# Changes to a nanobody against a bacterial DUF861 protein

Our target was a bacterial DUF861 domain-containing protein.

Target sequence: MTNLLPHPAPCTATIDAFRPKATSITGNDQTEASVSLWEDADDSASTGIWECTPGRFTTFRENSTETCFILAGRVTLHSDNGEKHTFAAGDMFTLPMGWRGSWEVHETVRKVYFIAKGNSAA

Starting nanobody: EVQLVESGGRLVRTGGSLRLSCAASGSVSRLLTVGWFRQAPGKEREVVALIGVSNGRTWHADFVKGRFTISRDNAKNTVYLQMNSLKPEDTAVYYCAAAGFSGDFDYWGQGTQVTVSS

Predicted complex (target, then binder):
Amino acid sequence: MTNLLPHPAPCTATIDAFRPKATSITGNDQTEASVSLWEDADDSASTGIWECTPGRFTTFRENSTETCFILAGRVTLHSDNGEKHTFAAGDMFTLPMGWRGSWEVHETVRKVYFIAKGNSAA
Amino acid sequence: EVQLVESGGRLVRTGGSLRLSCAASGSVSRLLTVGWFRQAPGKEREVVALIGVSNGRTWHADFVKGRFTISRDNAKNTVYLQMNSLKPEDTAVYYCAAAGFSGDFDYWGQGTQVTVSS
């Protein structure tokens, strides 16, 4: 039996259990939390809500693509190739497979994310 | 579930070398990134190096300045940290950790102690 899965009110959904952002390069006072809303059975895709407090952290998309819709806050993404872009509530962006850089969070950011596994030669 | 087991931590003299290992087992297909982290007594935990599971691309913190090298043996699901030119400041518990889809580092080993003496 296959039913749709509603995810109401993502802007105000409760997120708790904040913990230090492990890849923060500005220190343990930068924290994050997430709620997984759906994961497929093959571990190939997921969607959820995430928050992160001000600071800067490194990350990269090795074998997955991530699309983010920003619900609140303000963040500048710094690509390793030198490009940078600032996003705020209402903005959406995609980090394609292979993207590498850092997130500079200016005001606590909340996003809805969609992550899909790419083709992997594993 | 995923288990990470570190090994190789020991006492070494300043200027010495050491190689740490992190063996991953269980549902390893969930893992996208593996990293080494360290925590000295009374200090905050800090990221040392990261490696992508699929493409092997690496990142190293500035404070290791080419002294440490993260690497991976794809066939064994094992990640290494080669540590050269060790300094007393490198004394810490070193943790292996891994992240899945969310980018959250949810899987942590118990740590291995590295002590660098004068």

Every structure and outcome here reflects a model's prediction of the interface, not a laboratory measurement.

## W59I

Let's begin with W59I, in CDR2. One would expect this mutant to bind more weakly than the template, our name for the best design so far. The tryptophan had rested against the target's I25, T58 and F60, and without it the model found no reliable docking. Isoleucine was perhaps too small to span that patch. The starting design remained the template.

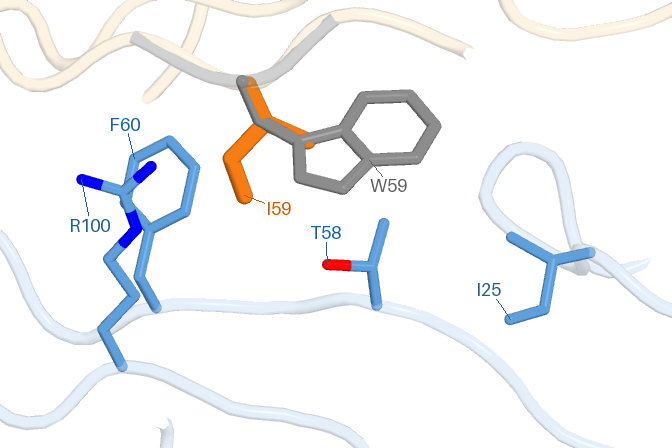
W59I overlaid on the template's pose, with the old side chain gray, the new one orange, and target I25, T58, F60 and R100 blue. Each close-up shows one of several predicted models, with close polar atoms joined by dashes; some don't hold up in repeat predictions, and the text doesn't count them.

## G52K

For G52K, also in CDR2, the predicted outcome was a loss of affinity. Glycine had only grazed the target's F60 and E62, and the mutant could not be placed with confidence. Lysine might seem a natural partner for E62, but it probably lacked room. Glycine stayed.

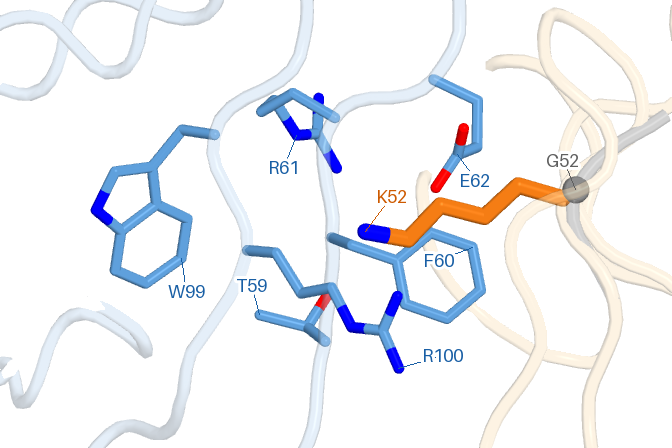
G52K overlaid on the template's pose, near target F60, R61 and E62.

## T33I

Next came T33I, in CDR1, and its predicted consequence for complex formation was a gain. Threonine had hardly reached the target's F60, whereas isoleucine packed against it. Trading a hydroxyl for more hydrocarbon plausibly suited that aromatic ring. The binder's F101 also picked up a contact with target A116. This mutant became the template.

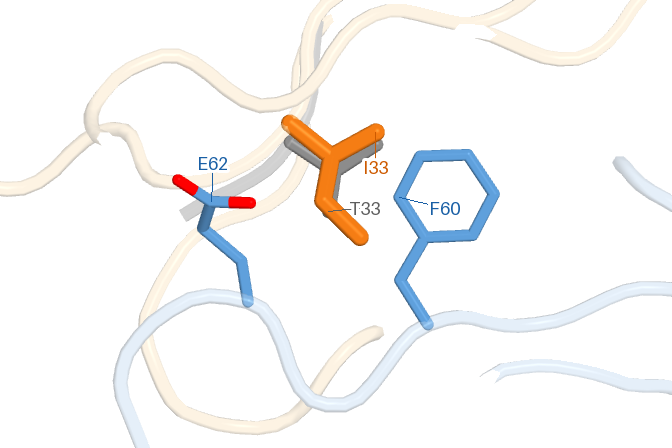
T33I beside target F60 and E62.

## S54K and W59Y

Per the model, S54K and W59Y together probably lowered affinity, and neither was kept. In the template's CDR2, S54 had touched target E62 and made a backbone hydrogen bond to it, while W59 covered target I25 and T58. The mutant had no dependable pose. A smaller ring at 59 would fit our earlier reasoning, but the lysine could equally have been responsible.

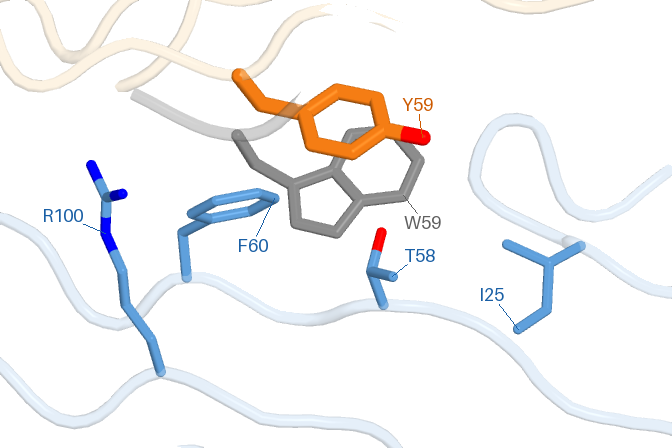
W59Y with target I25, T58, F60 and R100.

## I51Q and F105L

One would expect the mutant combining I51Q and F105L to bind far more weakly than the template. I51, in CDR2, had merely brushed target F60, while F105, in CDR3, lay against target A22 and T23. No convincing complex emerged. A polar residue at 51 may have unsettled the fold, or the missing ring may have mattered. Both changes were dropped.

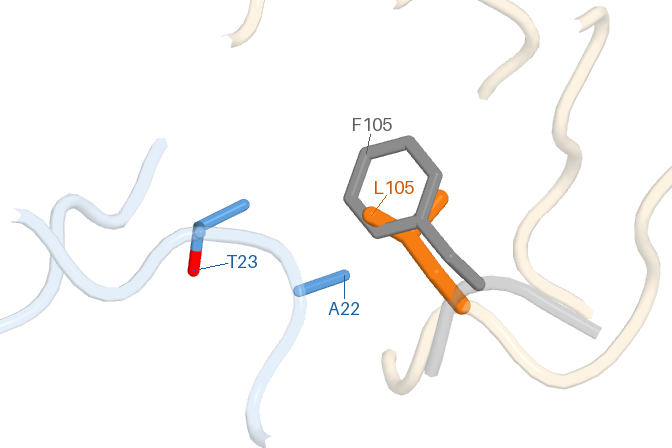
F105L beside target A22 and T23.

## G52R

For G52R, the prediction was essentially unchanged affinity, so the template stood. But notice that the nanobody docked differently. Where glycine had skimmed target F60 and E62, arginine hydrogen-bonded to target N28 and to the backbone of K21, A22 and G27, also leaning on G27. The tie therefore did not show that arginine fitted the original arrangement.

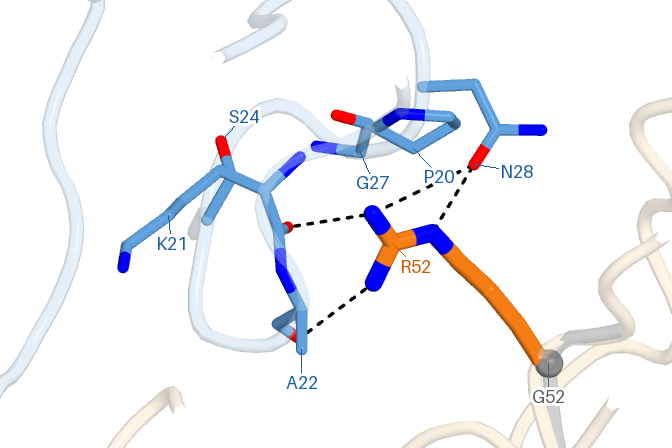
G52R near target K21, A22, G27 and N28, with the template overlaid on the mutant's pose.

## L50G

L50G, in CDR2, had as its computed consequence a large loss in complex formation. Leucine had bridged the target's T23 and F60, and with glycine the model could not settle on a pose. Removing the side chain presumably left a hollow between them. Leucine was retained.

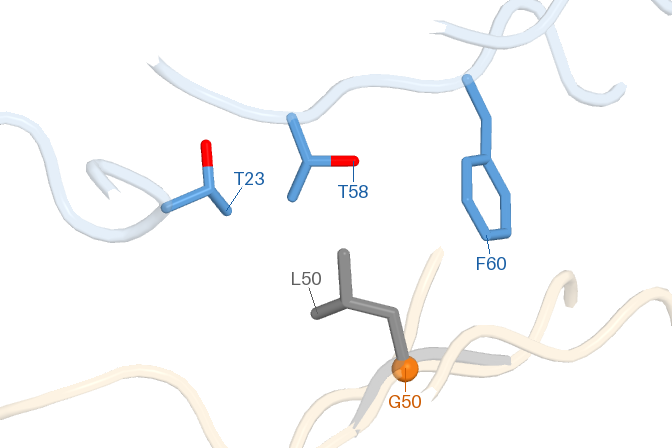
L50G overlaid on the template's pose, with target T23, T58 and F60.

## N55S

According to the model, N55S probably boosted affinity a great deal, and it entered the template. Like asparagine, this CDR2 serine made both backbone and side-chain hydrogen bonds with target E62, though it no longer packed against it. The binder's I33 now reached E62, while its F101 lost touch with target S46. A shorter side chain may have let E62 settle closer, but these small shifts hardly explain so large a gain.

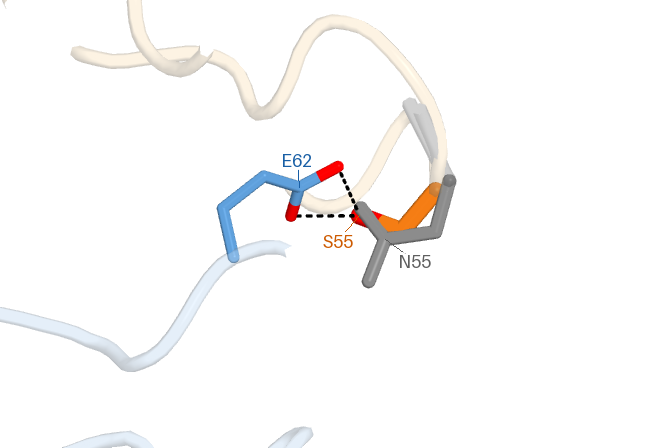
N55S beside target E62.

## F101L and S102K

Now to CDR3, where one would expect F101L with S102K to bind more tightly. Leucine kept phenylalanine's contacts with target S44, A45, I115 and K117, giving up D43 and A116. Serine had had no consistent partner, whereas lysine formed a salt bridge with target E39 and touched S46. That charge pair is a tempting explanation, but neither change was tried alone. Both went forward.

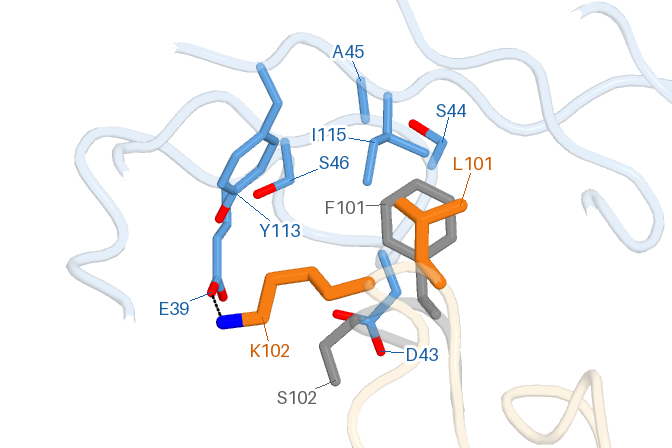
F101L and S102K among target E39, S44, A45, S46 and I115.

## T58Y

For T58Y, in CDR2, the predicted outcome was no real change in affinity. Threonine's backbone hydrogen bond to target R100 gave way to a glancing contact, suggesting that neither that bond nor an added ring counted for much. Threonine stayed.

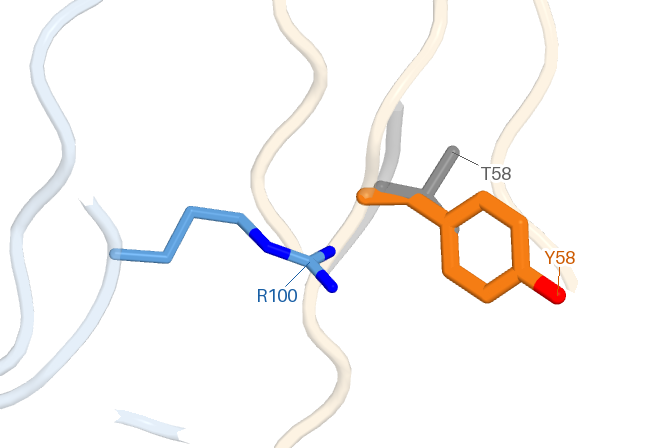
T58Y beside target R100.

## G52R on a later template

G52R came up again, and its modelled consequence for complex formation was now a large loss. Glycine had still sat at the edge of target F60 and E62, but this time arginine yielded no trustworthy pose and was discarded. Perhaps the intervening changes disfavored the alternative docking. The same change can fare differently in different backgrounds.

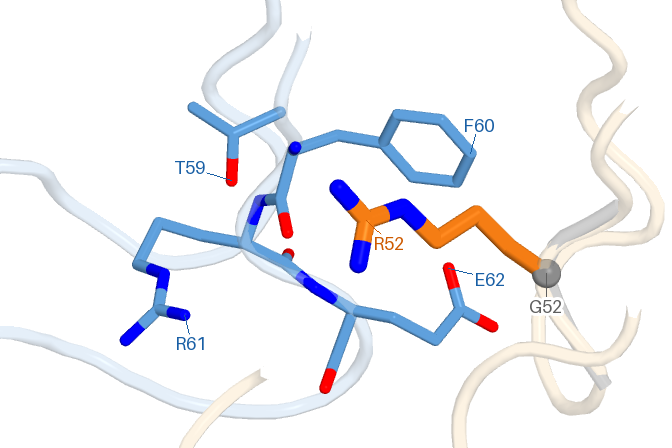
G52R overlaid on the template's pose, near target T59, F60, R61 and E62.

## S54L

Per the model, S54L probably did not alter affinity, and it was not adopted. Leucine preserved the backbone hydrogen bond to target E62 and added contact with N63, while the binder's K102 reached target Y113 and I115. A bond made through the backbone may explain the tolerance, and the extra packing brought no evident benefit.

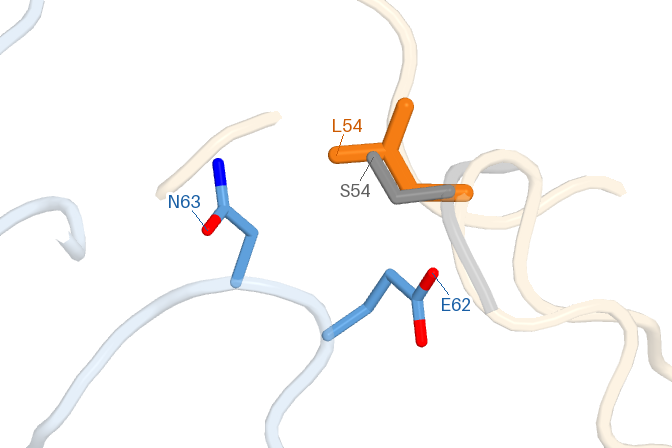
S54L beside target E62 and N63.

## R57K and F105K

One would expect R57K with F105K to bind far more weakly, and the template was kept. R57, in CDR2, had lain against the similarly charged target R100, and F105 against target A22 and T23. The mutant could not be docked reliably. Since R57K preserved charge, the likelier cause was a charge replacing the ring at 105, although that change was never isolated.

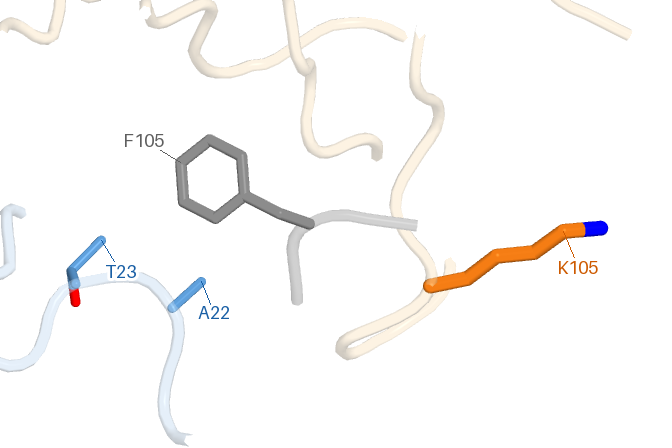
F105K overlaid on the template's pose, beside target A22 and T23.

## K102R

For K102R, the computed outcome was about the same affinity. Arginine maintained the salt bridge to target E39 but lost lysine's contact with S46. Positive charge seemed to matter more here than shape. Lysine remained.

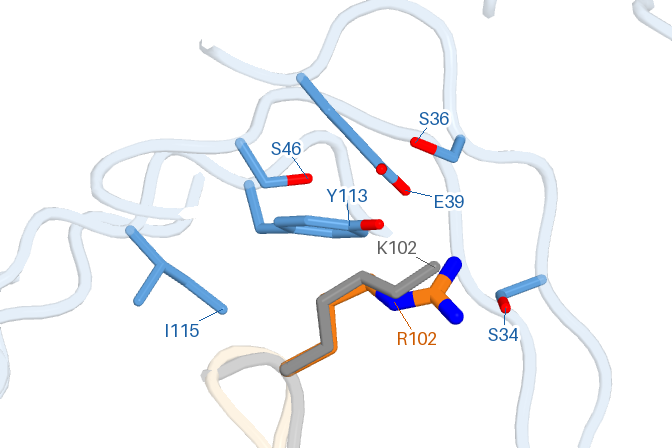
K102R with target E39, S46, Y113 and I115.

## R30S and G52S

Take R30S and G52S together: their predicted consequence for binding was a large loss. In CDR1, serine found no steady partner to replace R30's salt bridge with target D43. S52 pressed on target E62, which lost its contacts with the binder's L32, I33 and S54 and paired with R57 instead. The missing bridge, the rearrangement, or both could have been responsible. Neither change was kept.

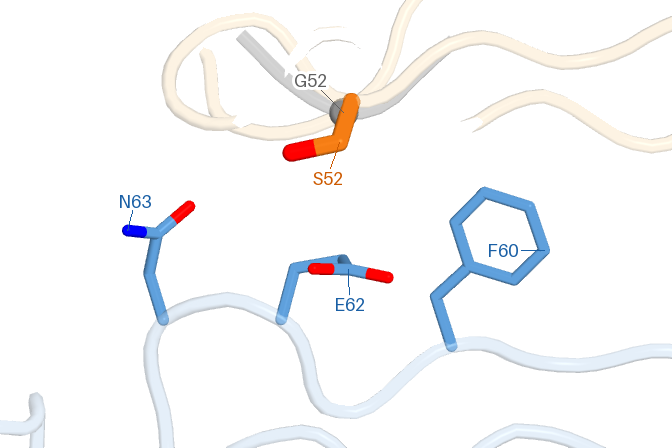
G52S beside target F60, E62 and N63.

## D104L

In the model's view, D104L probably raised affinity, and this CDR3 mutant became the template. Aspartate had sat near target E32, another negative charge. Leucine only brushed target R19, E32 and S34, while the binder's framework W108 regained contact with target A22. Relief of repulsion seems a better explanation than packing by leucine itself.

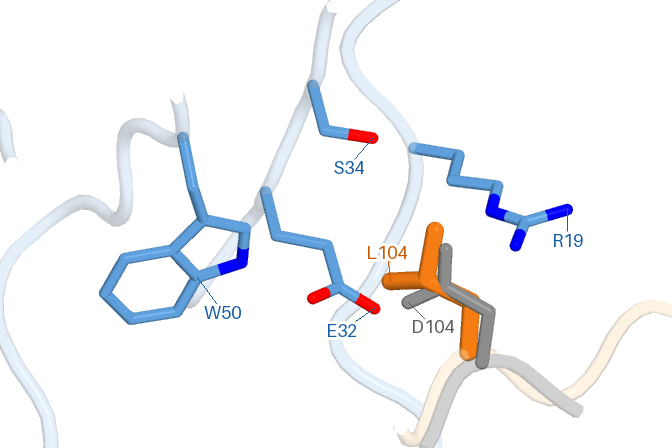
D104L among target R19, E32, S34 and W50.

## I33V

One would expect the I33V mutant to bind about as tightly as the template. Valine met target F60 and E62 just as isoleucine had. Because valine resembles the original threonine in size, nonpolar character probably mattered more than length. Isoleucine stayed.

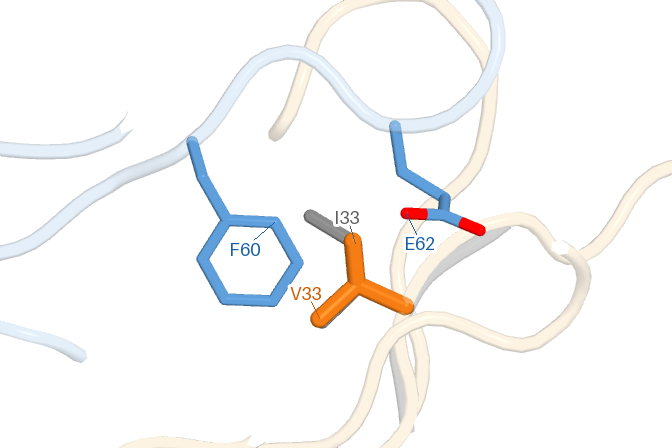
I33V beside target F60 and E62.

## R57E

For R57E, the predicted outcome was little change in affinity, so arginine was retained. You might have guessed otherwise, since glutamate turned a like-charge encounter with target R100 into a salt bridge. The contacts do not explain why this brought no gain.

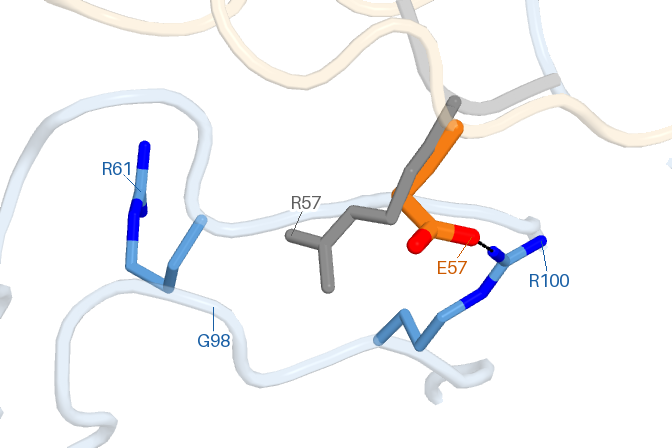
R57E with target R61, G98 and R100.

## G103V

G103V, in CDR3, made no appreciable difference to predicted complex formation and was not carried forward. Glycine's faint contact with target K21 became a backbone hydrogen bond, and the binder's K102 reached target I115. Restricting the loop may have offset these additions.

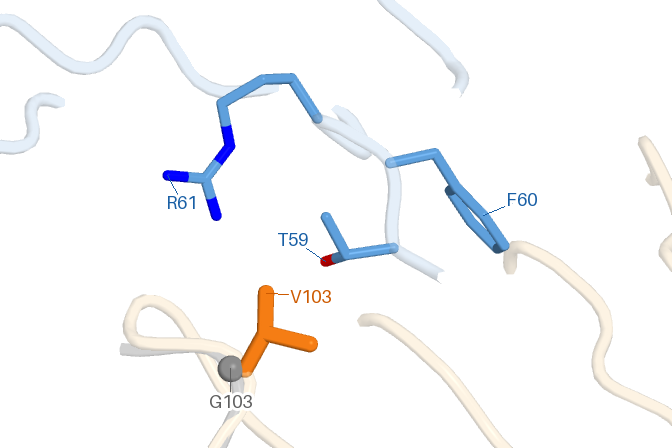
G103V with target T59, F60 and R61.

## What the predictions favor

The best design overall carried T33I, N55S, F101L, S102K and D104L. It was predicted to bind far better than the start, with a confidently modelled interface.

Final nanobody: EVQLVESGGRLVRTGGSLRLSCAASGSVSRLLIVGWFRQAPGKEREVVALIGVSSGRTWHADFVKGRFTISRDNAKNTVYLQMNSLKPEDTAVYYCAAAGLKGLFDYWGQGTQVTVSS

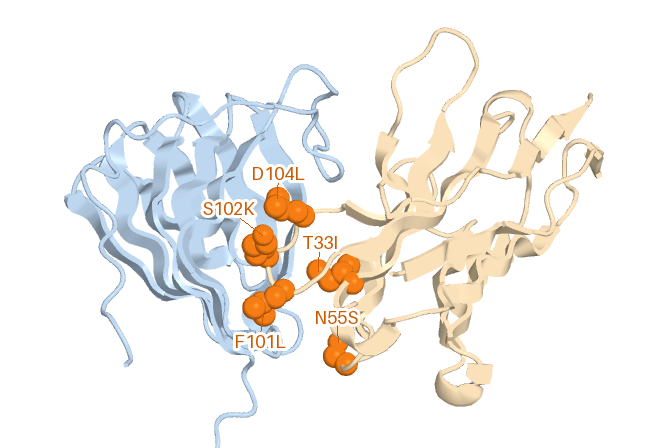
The final complex, with the target pale blue, the binder pale orange and side chains that differ from the start as orange spheres.

So what did this target want? The predictions favored nonpolar cover: isoleucine or valine at binder position 33 against target F60, leucine at 50 across target T23 and F60, and tryptophan at 59 over target I25 and T58. Phenylalanine at 105 probably belonged with them, joining framework F37, V47 and W108 around target A22 and T23.

They also favored serine at 55, hydrogen-bonded to target E62, and leucine over aspartate at 104, near target E32. On evidence from paired changes, they supported leucine at 101 with a positive residue at 102 facing target E39, and possibly arginine at 30 facing target D43.

Binder positions 54, 57, 58 and 103 each tolerated a substitution without benefit. What the predictions discouraged was shrinking 50 or 59, probably removing the ring at 105, and replacing glycine at 52, where no larger residue brought a gain.